Client: The target is PTS sugar transporter subunit IIB from Leptotrichiaceae: MKRIKILFVCGAGLGSSFACQMTTEDVLKKLGISNYELEHSDISSCLSLNPDVIITAENFKNQFEKFNVPDGIKIIYLKNIVSKLEIEEKIKQIKF

The starting design is a 63-residue minibinder: NDEERRLALSIYYAMDEIIRRIPNRRKRRRARRYLRQYRRYIDAGDKDGLDRIMEKLKDVLEQ

Folding the sequences together gives this model.
């Protein structure tokens, strides 16, 4: 089974991408999802890492639209990057 | 600024919840020490300190 590459690009500094990653890992464990690989990066290098899913903050939506992200990559935009409720809701909407 | 402080506080509380559930006592205590330093940098408005301490916290949590 191929591991799902999930890339966190939250961009605000302050440890925001890592905090989002840790919160998301809690959600994935709750959902029984274990075939994942979690990483975080800058917005400028995110596509070169070949992710299956990008998780980012809603305020970066305009920047991602300029990137012409390939259709095969799923993008999750979060209003609250450390909200377990929001992350769970949006992860459940993605068909892996 | 106020938006950055609010974000940092939300990160602080989210990380606190995660750290409380770490089963390894030594790892949990090390992580908690860095989280207390993160909180002090929030109160001081020291953005560079916040970034540095989160890197140290990340190193502990990924061990």
């Amino acid at each position: 089974m191929k591991r799902i590459k999930i890339l966190f690009v939250c961009g605000a500094g302050l440890g925001s991408s890592f905090a989002c990653q840790m919160t998301t890992e809690d959600v994935l464990k709750k959902l029984g999802i274990s075939n994942y690989e979690l990483e975080h990066s800058d917005i400028s290098s995110c596509l070169s890492l070949n992710p299956d899913v990008i998780i980012t903050a809603e305020n970066f939506k305009n920047q991602f639209e300029k990137f012409n992200v390939p259709d095969g990559i799923k993008i999750i935009y979060l209003k609250n990057i450390v909200s377990k409720l929001e992350i769970e809701e949006k992860i459940k909407q993605i068909k892996f | 600024n106020d938006e950055e402080r609010r974000l940092a506080l939300s990160i602080y509380y989210a990380m606190d919840e995660i750290i409380r559930r770490i089963p390894n006592r030594r790892k949990r205590r090390r992580a908690r020490r860095y989280l207390r330093q993160y909180r002090r940098y929030i109160d001081a408005g020291d953005k560079d300190g916040l970034d540095r301490i989160m890197e140290k916290l990340k190193d502990v949590l990924e061990q």

Where does it sit?

Consultant: Across the target's Leu14 loop and the helix carrying Phe18, Ala19 and Met22. Binder helix 1 also covers target Ile81 and Val82 and forms salt bridges with Asp26 and Lys84. Helix 2 hydrogen-bonds to the Leu14 backbone, and helix 3 runs from Leu14 to Phe18 and His40. All structures and outcomes here are computed predictions, untested by experiment.

Client: Does A8V make this a weaker binder?

Consultant: Yes, it is predicted to be weaker. In helix 1, Ala8 only grazes target Leu14. Valine packs against it, but binder Leu7 and Ile11 lose their contacts with it, suggesting that the branched side chain displaces useful neighbours. The starting design remains the current lead.

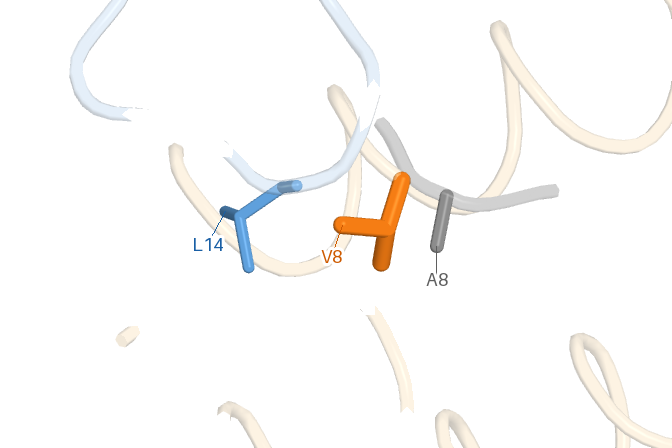
A8V beside target Leu14, with the old side chain gray, the new one orange and target residues blue. Each close-up shows one of several predicted models, with close polar atoms joined by dashes; the discussion ignores those that don't recur across predictions.

Client: In which direction does R5Y/E17D/R32Q push binding?

Consultant: Upward, in the prediction, and it becomes the current lead. Binder positions 5 and 32 have no steady target contact before or after. The shorter Asp17 keeps the salt bridge to target Lys84, though it sits near the like-charged Asp26. These contacts don't explain the gain.

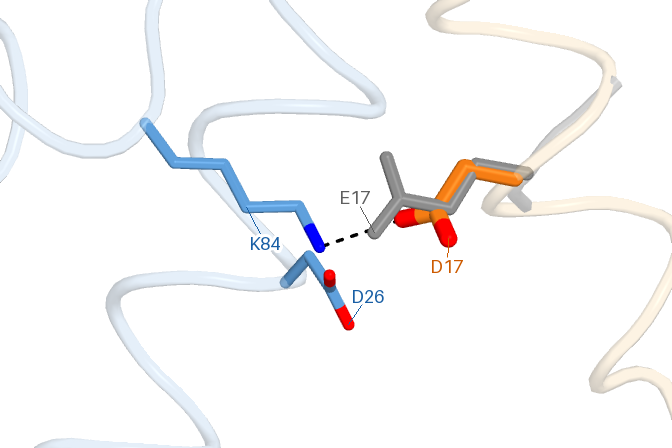
E17D with target Asp26 and Lys84.

Client: Does L7M/D17N/I18E/R21Q damage binding?

Consultant: It does; predicted binding suffers badly, and no reliable pose emerges. In helix 1, neutral amides replace both salt-bridging residues, a charge replaces the Ile18 that rests on target Met22, and Leu7 becomes more flexible. Any of these could contribute.

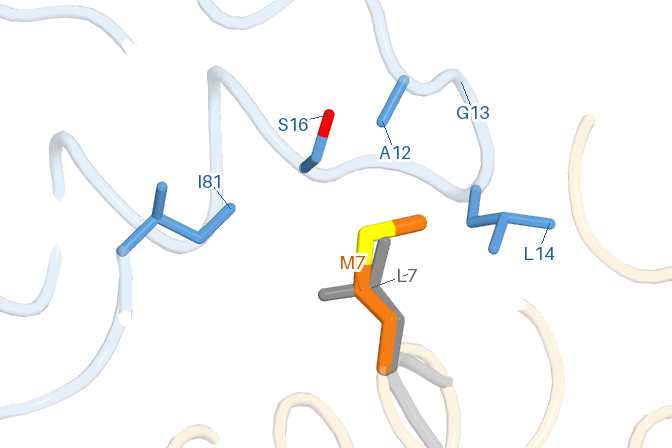
L7M laid onto the earlier pose, near target Leu14, Ser16 and Ile81.

Client: Relative to the current lead, would S10N/N24R/K47Y/E55Q raise or lower binding?

Consultant: Raise it, by prediction, so all four replacements carry forward. In helix 3, Lys47 has no steady contact by this stage, whereas Tyr47 packs against target Leu14, plausibly giving it better nonpolar cover. Binder Asp51 gains packing with target Gly13 and Leu14 and a hydrogen bond to the Gly15 backbone, although binder Lys58 loses its bond to His40. The other replacements make little or no contact, but no single one can take the credit.

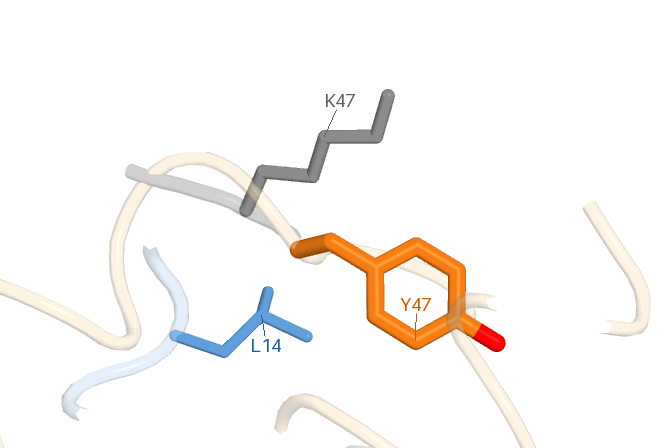
K47Y beside target Leu14.

Client: Does L61A weaken the binder?

Consultant: Yes, modelled binding is weaker. Leu61, near the end of helix 3, lies against target Phe18. Alanine hardly reaches that ring, so lost hydrophobic packing is the likely cause.

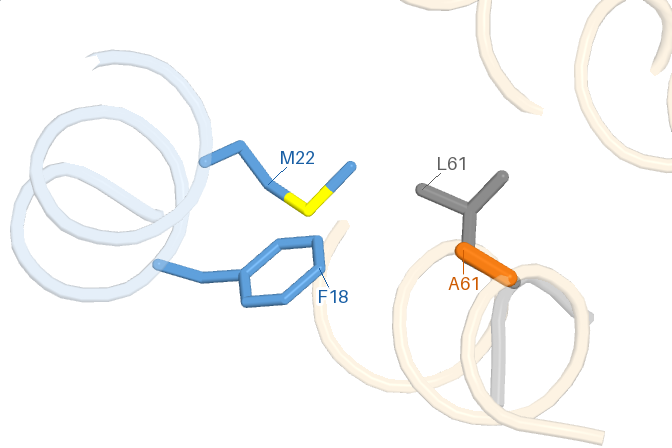
L61A with target Phe18 and Met22.

Client: Which way does D17E/R21A/L50M/K58L push binding?

Consultant: Sharply downward, as computed. Binder Leu58 packs against target Phe18, Gln21 and Met22, where lysine meets Phe18 and His40, and Met50 still touches target Leu14. But both salt bridges disappear, as does binder Ile18's contact with Met22. New contacts, including a hydrogen bond to target Asn80, apparently cannot compensate.

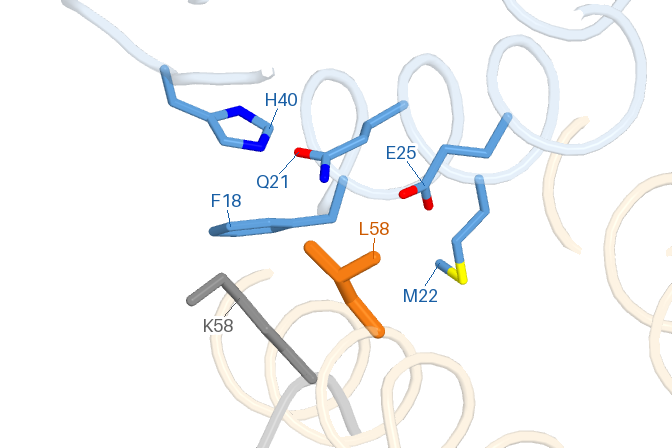
K58L with target Phe18, Gln21, Met22 and His40.

Client: Assess whether L7W/A8W/Y38T damages binding.

Consultant: It does; expected binding suffers greatly. Binder Trp7 keeps target Ile81 but trades Leu14 for Ala57, while Trp8 finds no steady partner. Thr38 loses tyrosine's hydrogen bond to the Leu14 backbone, probably for lack of reach. Binder Tyr47 and Leu50 also let go of Leu14.

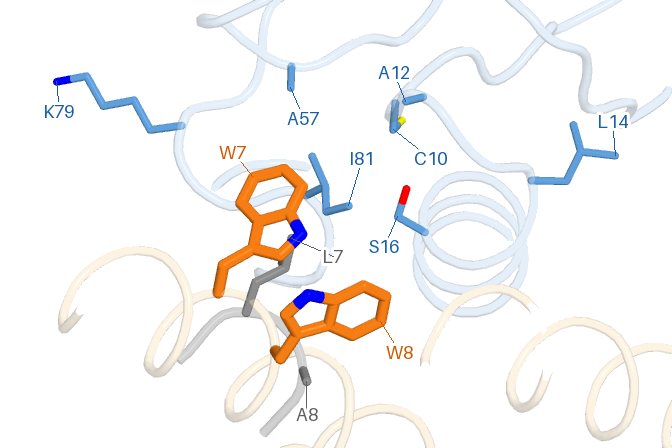
L7W/A8W with target Leu14, Ala57 and Ile81.

Client: Would L7W/A14L/D17E/R21I be expected to raise or lower binding?

Consultant: Lower it greatly, according to the prediction, with no dependable placement. Isoleucine cannot replace Arg21's salt bridge to target Asp26, and larger residues at binder positions 7 and 14 may crowd target Ile81 and Val82.

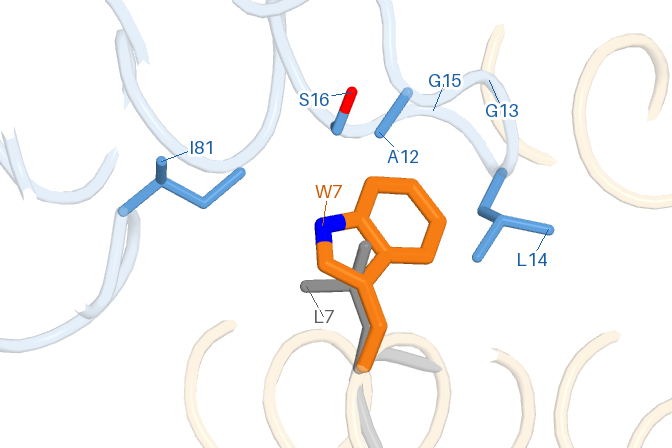
L7W laid onto the earlier pose, near target Leu14, Ser16 and Ile81.

Client: Does E4D/A14F/R21K make a weaker binder?

Consultant: Yes, far weaker in the model. Binder Asp4 gains packing on target Leu14, and Phe14 reaches beyond Val82 to target Ala19, Met22 and Thr23. However, binder Met15 loses Ala19, and neither Asp17 nor Lys21 holds a salt bridge. The ring may wedge helix 1 out of place, though lysine's shorter reach could also matter.

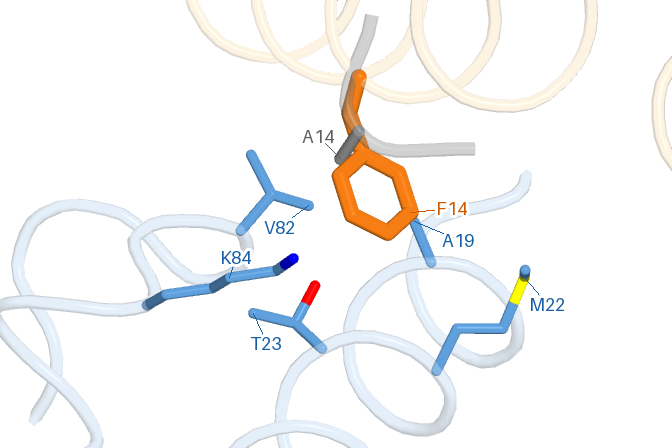
A14F with target Ala19, Met22, Thr23 and Val82.

Client: In which direction does N10Y/A14I/M15I/I18F move binding?

Consultant: Steeply downward, by prediction. Binder Tyr10 and Ile14 meet target Val82, while Ile15 and Phe18 of the binder retain target Met22. Yet position 15 loses target Ala19, Leu7 loses target Ile81, and Asp17 loses its salt bridge. Shape seems to matter here as well as hydrophobicity.

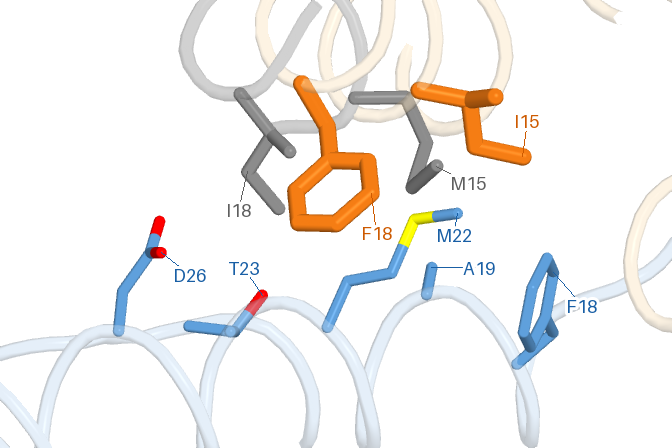
M15I/I18F with target Phe18, Ala19 and Met22.

Client: Does L7Y/Y47F/E62D harm binding?

Consultant: It does; computed binding suffers severely. Binder Tyr7 leaves target Ile81 and lies against Ala12, Leu14 and Ser16. In helix 3, Phe47 only brushes Leu14, and Asp62 loses a marginal contact with target Phe18. Altered packing around Leu14 may be responsible.

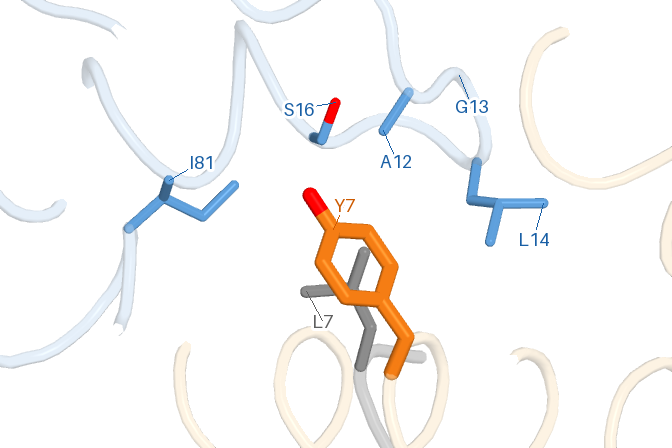
L7Y with target Ala12, Leu14, Ser16 and Ile81.

Client: Against the current lead, would A14Y/M15Q/L50N raise or lower binding?

Consultant: Lower it a great deal, the model suggests, leaving the pose uncertain. Binder Met15 and Leu50 cover nonpolar surface, the first on target Ala19 and Met22, the second on Leu14. Polar amides probably suit those places poorly, and tyrosine may be too large beside target Val82.

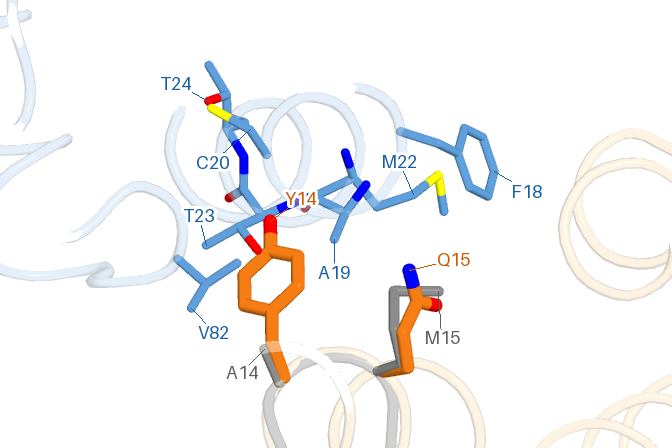
A14Y/M15Q laid onto the earlier pose, near target Ala19, Met22 and Val82.

Client: Is I11Q/M15W/M54F/K58I a weaker binder?

Consultant: Yes, it is predicted to be much weaker, without a trustworthy pose. In the current lead, Ile11 fits against target Ser16 and Ala19, and Met54 against Gly15 and Phe18. Adding polarity at 11 and rigid rings at 15 and 54 may spoil that fit, while Ile58 might not reach target His40.

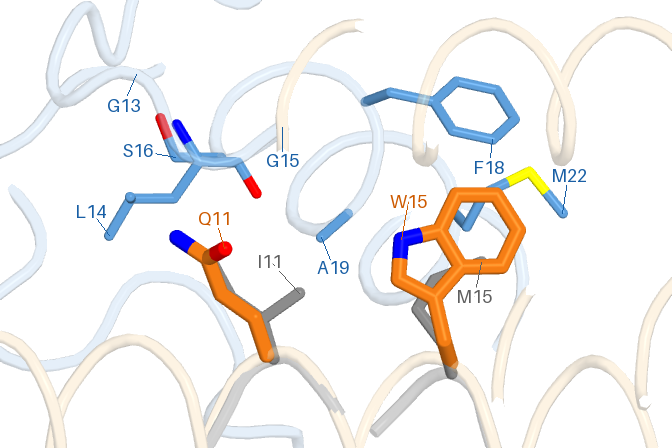
I11Q/M15W laid onto the earlier pose, near target Ser16, Ala19 and Met22.

Client: Where does L7F/Y38W/L50K/L61A push binding?

Consultant: Far downward in the prediction, with no clear docking arrangement. It alters three binder residues around target Leu14, putting a charge at 50 and removing the hydroxyl at 38. It also includes L61A, which is unfavorable alone.

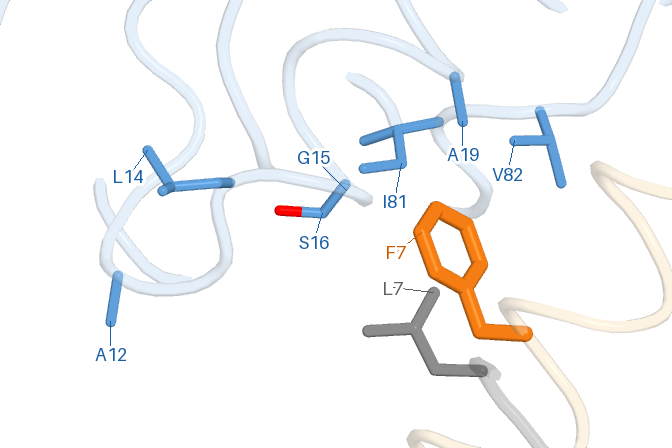
L7F with target Leu14, Ser16 and Ile81.

Client: Assess whether E4M damages binding.

Consultant: It doesn't; predicted binding improves, making this the current lead. Near the start of helix 1, Glu4 scarcely touches target Leu14, whereas methionine packs against it. A flexible, nonpolar chain plausibly adds cover without displacing its neighbours. Binder Lys58 also regains its hydrogen bond to target His40.

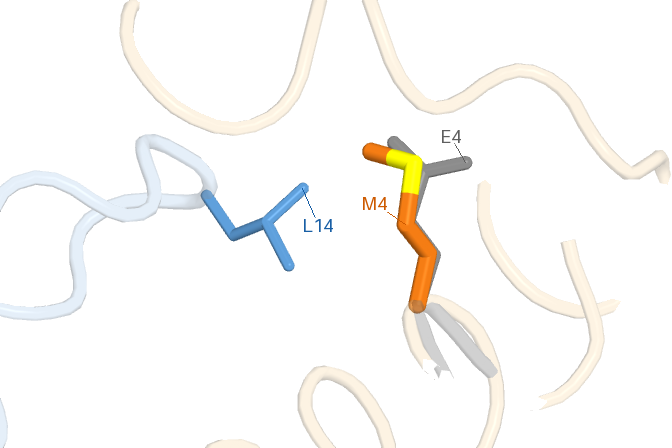
E4M beside target Leu14.

Client: Would M4P/M15W/Y38N/L50I raise or lower binding from there?

Consultant: A large drop is expected, and the pose is unresolved. Binder Met4, Tyr38 and Leu50 all engage target Leu14, and their replacements may lack the reach or shape to do so. Proline may also disturb helix 1, and Trp15 may crowd target Ala19 and Met22.

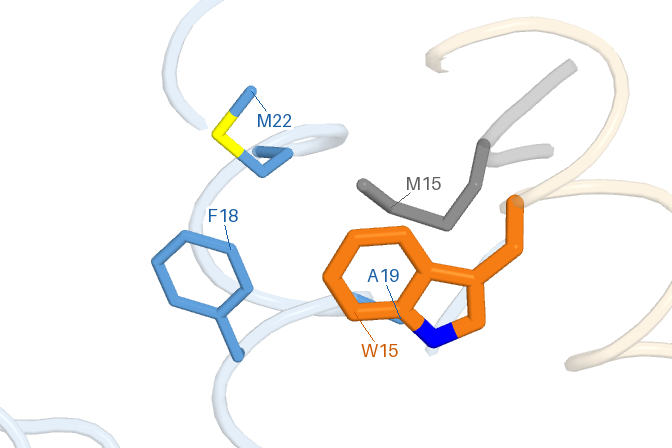
M15W with target Phe18, Ala19 and Met22.

Client: Does D17F make the binder weaker?

Consultant: Yes, far weaker as modelled, with no reliable placement. Phenylalanine cannot form Asp17's salt bridge to target Lys84. This lone replacement shows that the position matters, though lost charge and added bulk could both contribute.

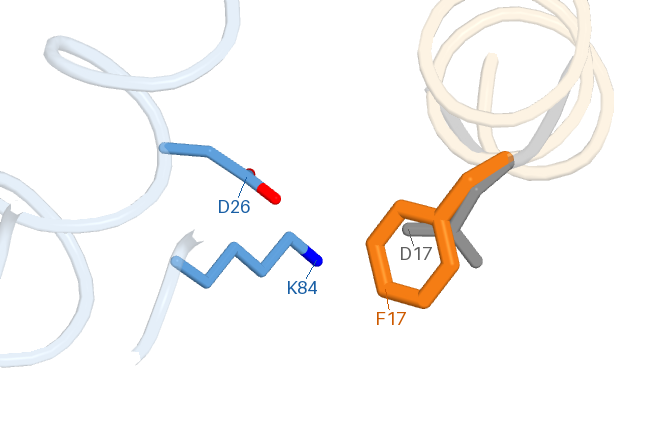
D17F laid onto the earlier pose, near target Asp26 and Lys84.

Client: In which direction does L7D/I18K/R21W/Y38R push binding?

Consultant: Strongly downward, by computation, and no convincing pose appears. Charges replace binder Leu7 and Ile18, which face nonpolar target residues. Trp21 cannot form the salt bridge to target Asp26, and Arg38 may not reproduce tyrosine's bond to the target backbone.

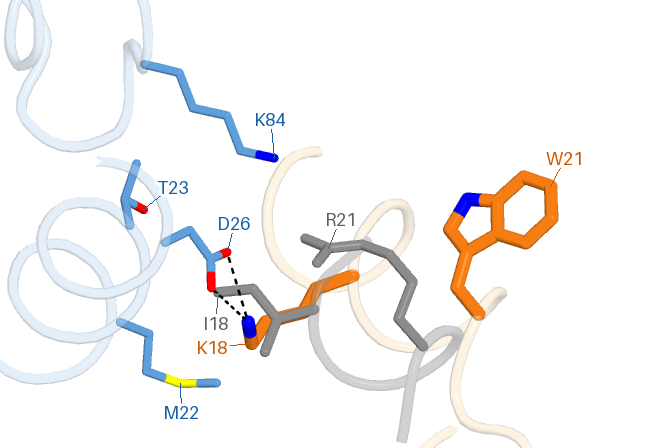
I18K/R21W with target Met22, Asp26 and Lys84.

Client: Which design is best overall?

Consultant: The one carrying E4M/R5Y/S10N/E17D/N24R/R32Q/K47Y/E55Q. It is predicted to bind far better than the start, with a confidently modelled interface: NDEMYRLALNIYYAMDDIIRRIPRRRKRRRAQRYLRQYRRYIDAGDYDGLDRIMQKLKDVLEQ

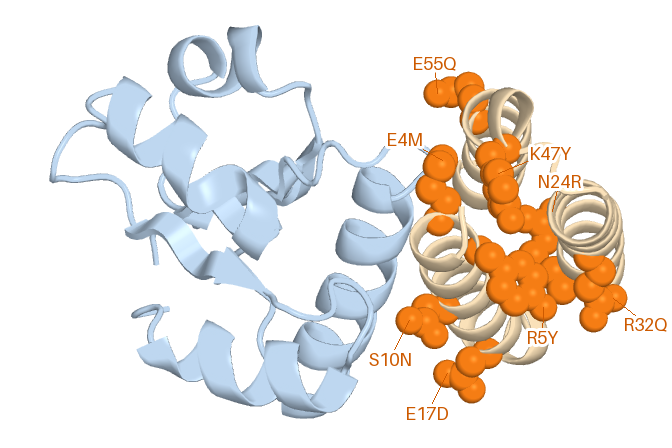
The whole final complex, with the target pale blue, the binder pale orange and side chains that differ from the start as orange spheres.

Client: What does this target want from a binder?

Consultant: The predictions favor nonpolar cover around target Leu14, supplied by binder Met4, Leu7, Tyr47 and Leu50, with Tyr38 and Asp51 hydrogen-bonding to that loop's backbone. Along the target helix, they favor aliphatic binder residues: Ile11, Met15 and Ile18 over Ala19 and Met22, and Met54 and Leu61 against Phe18. A small Ala14 suits target Val82. At the polar edge, binder Asp17, Arg21 and Lys58 pair with target Lys84, Asp26 and His40, respectively.

The clearest evidence comes from single replacements, which favor methionine over glutamate at 4, alanine over valine at 8, aspartate over phenylalanine at 17 and leucine over alanine at 61. More tentatively, the combined designs argue against aromatic bulk at 7, 14 or 15, polar replacements in the central hydrophobic patch, and extra packing that costs the salt bridges.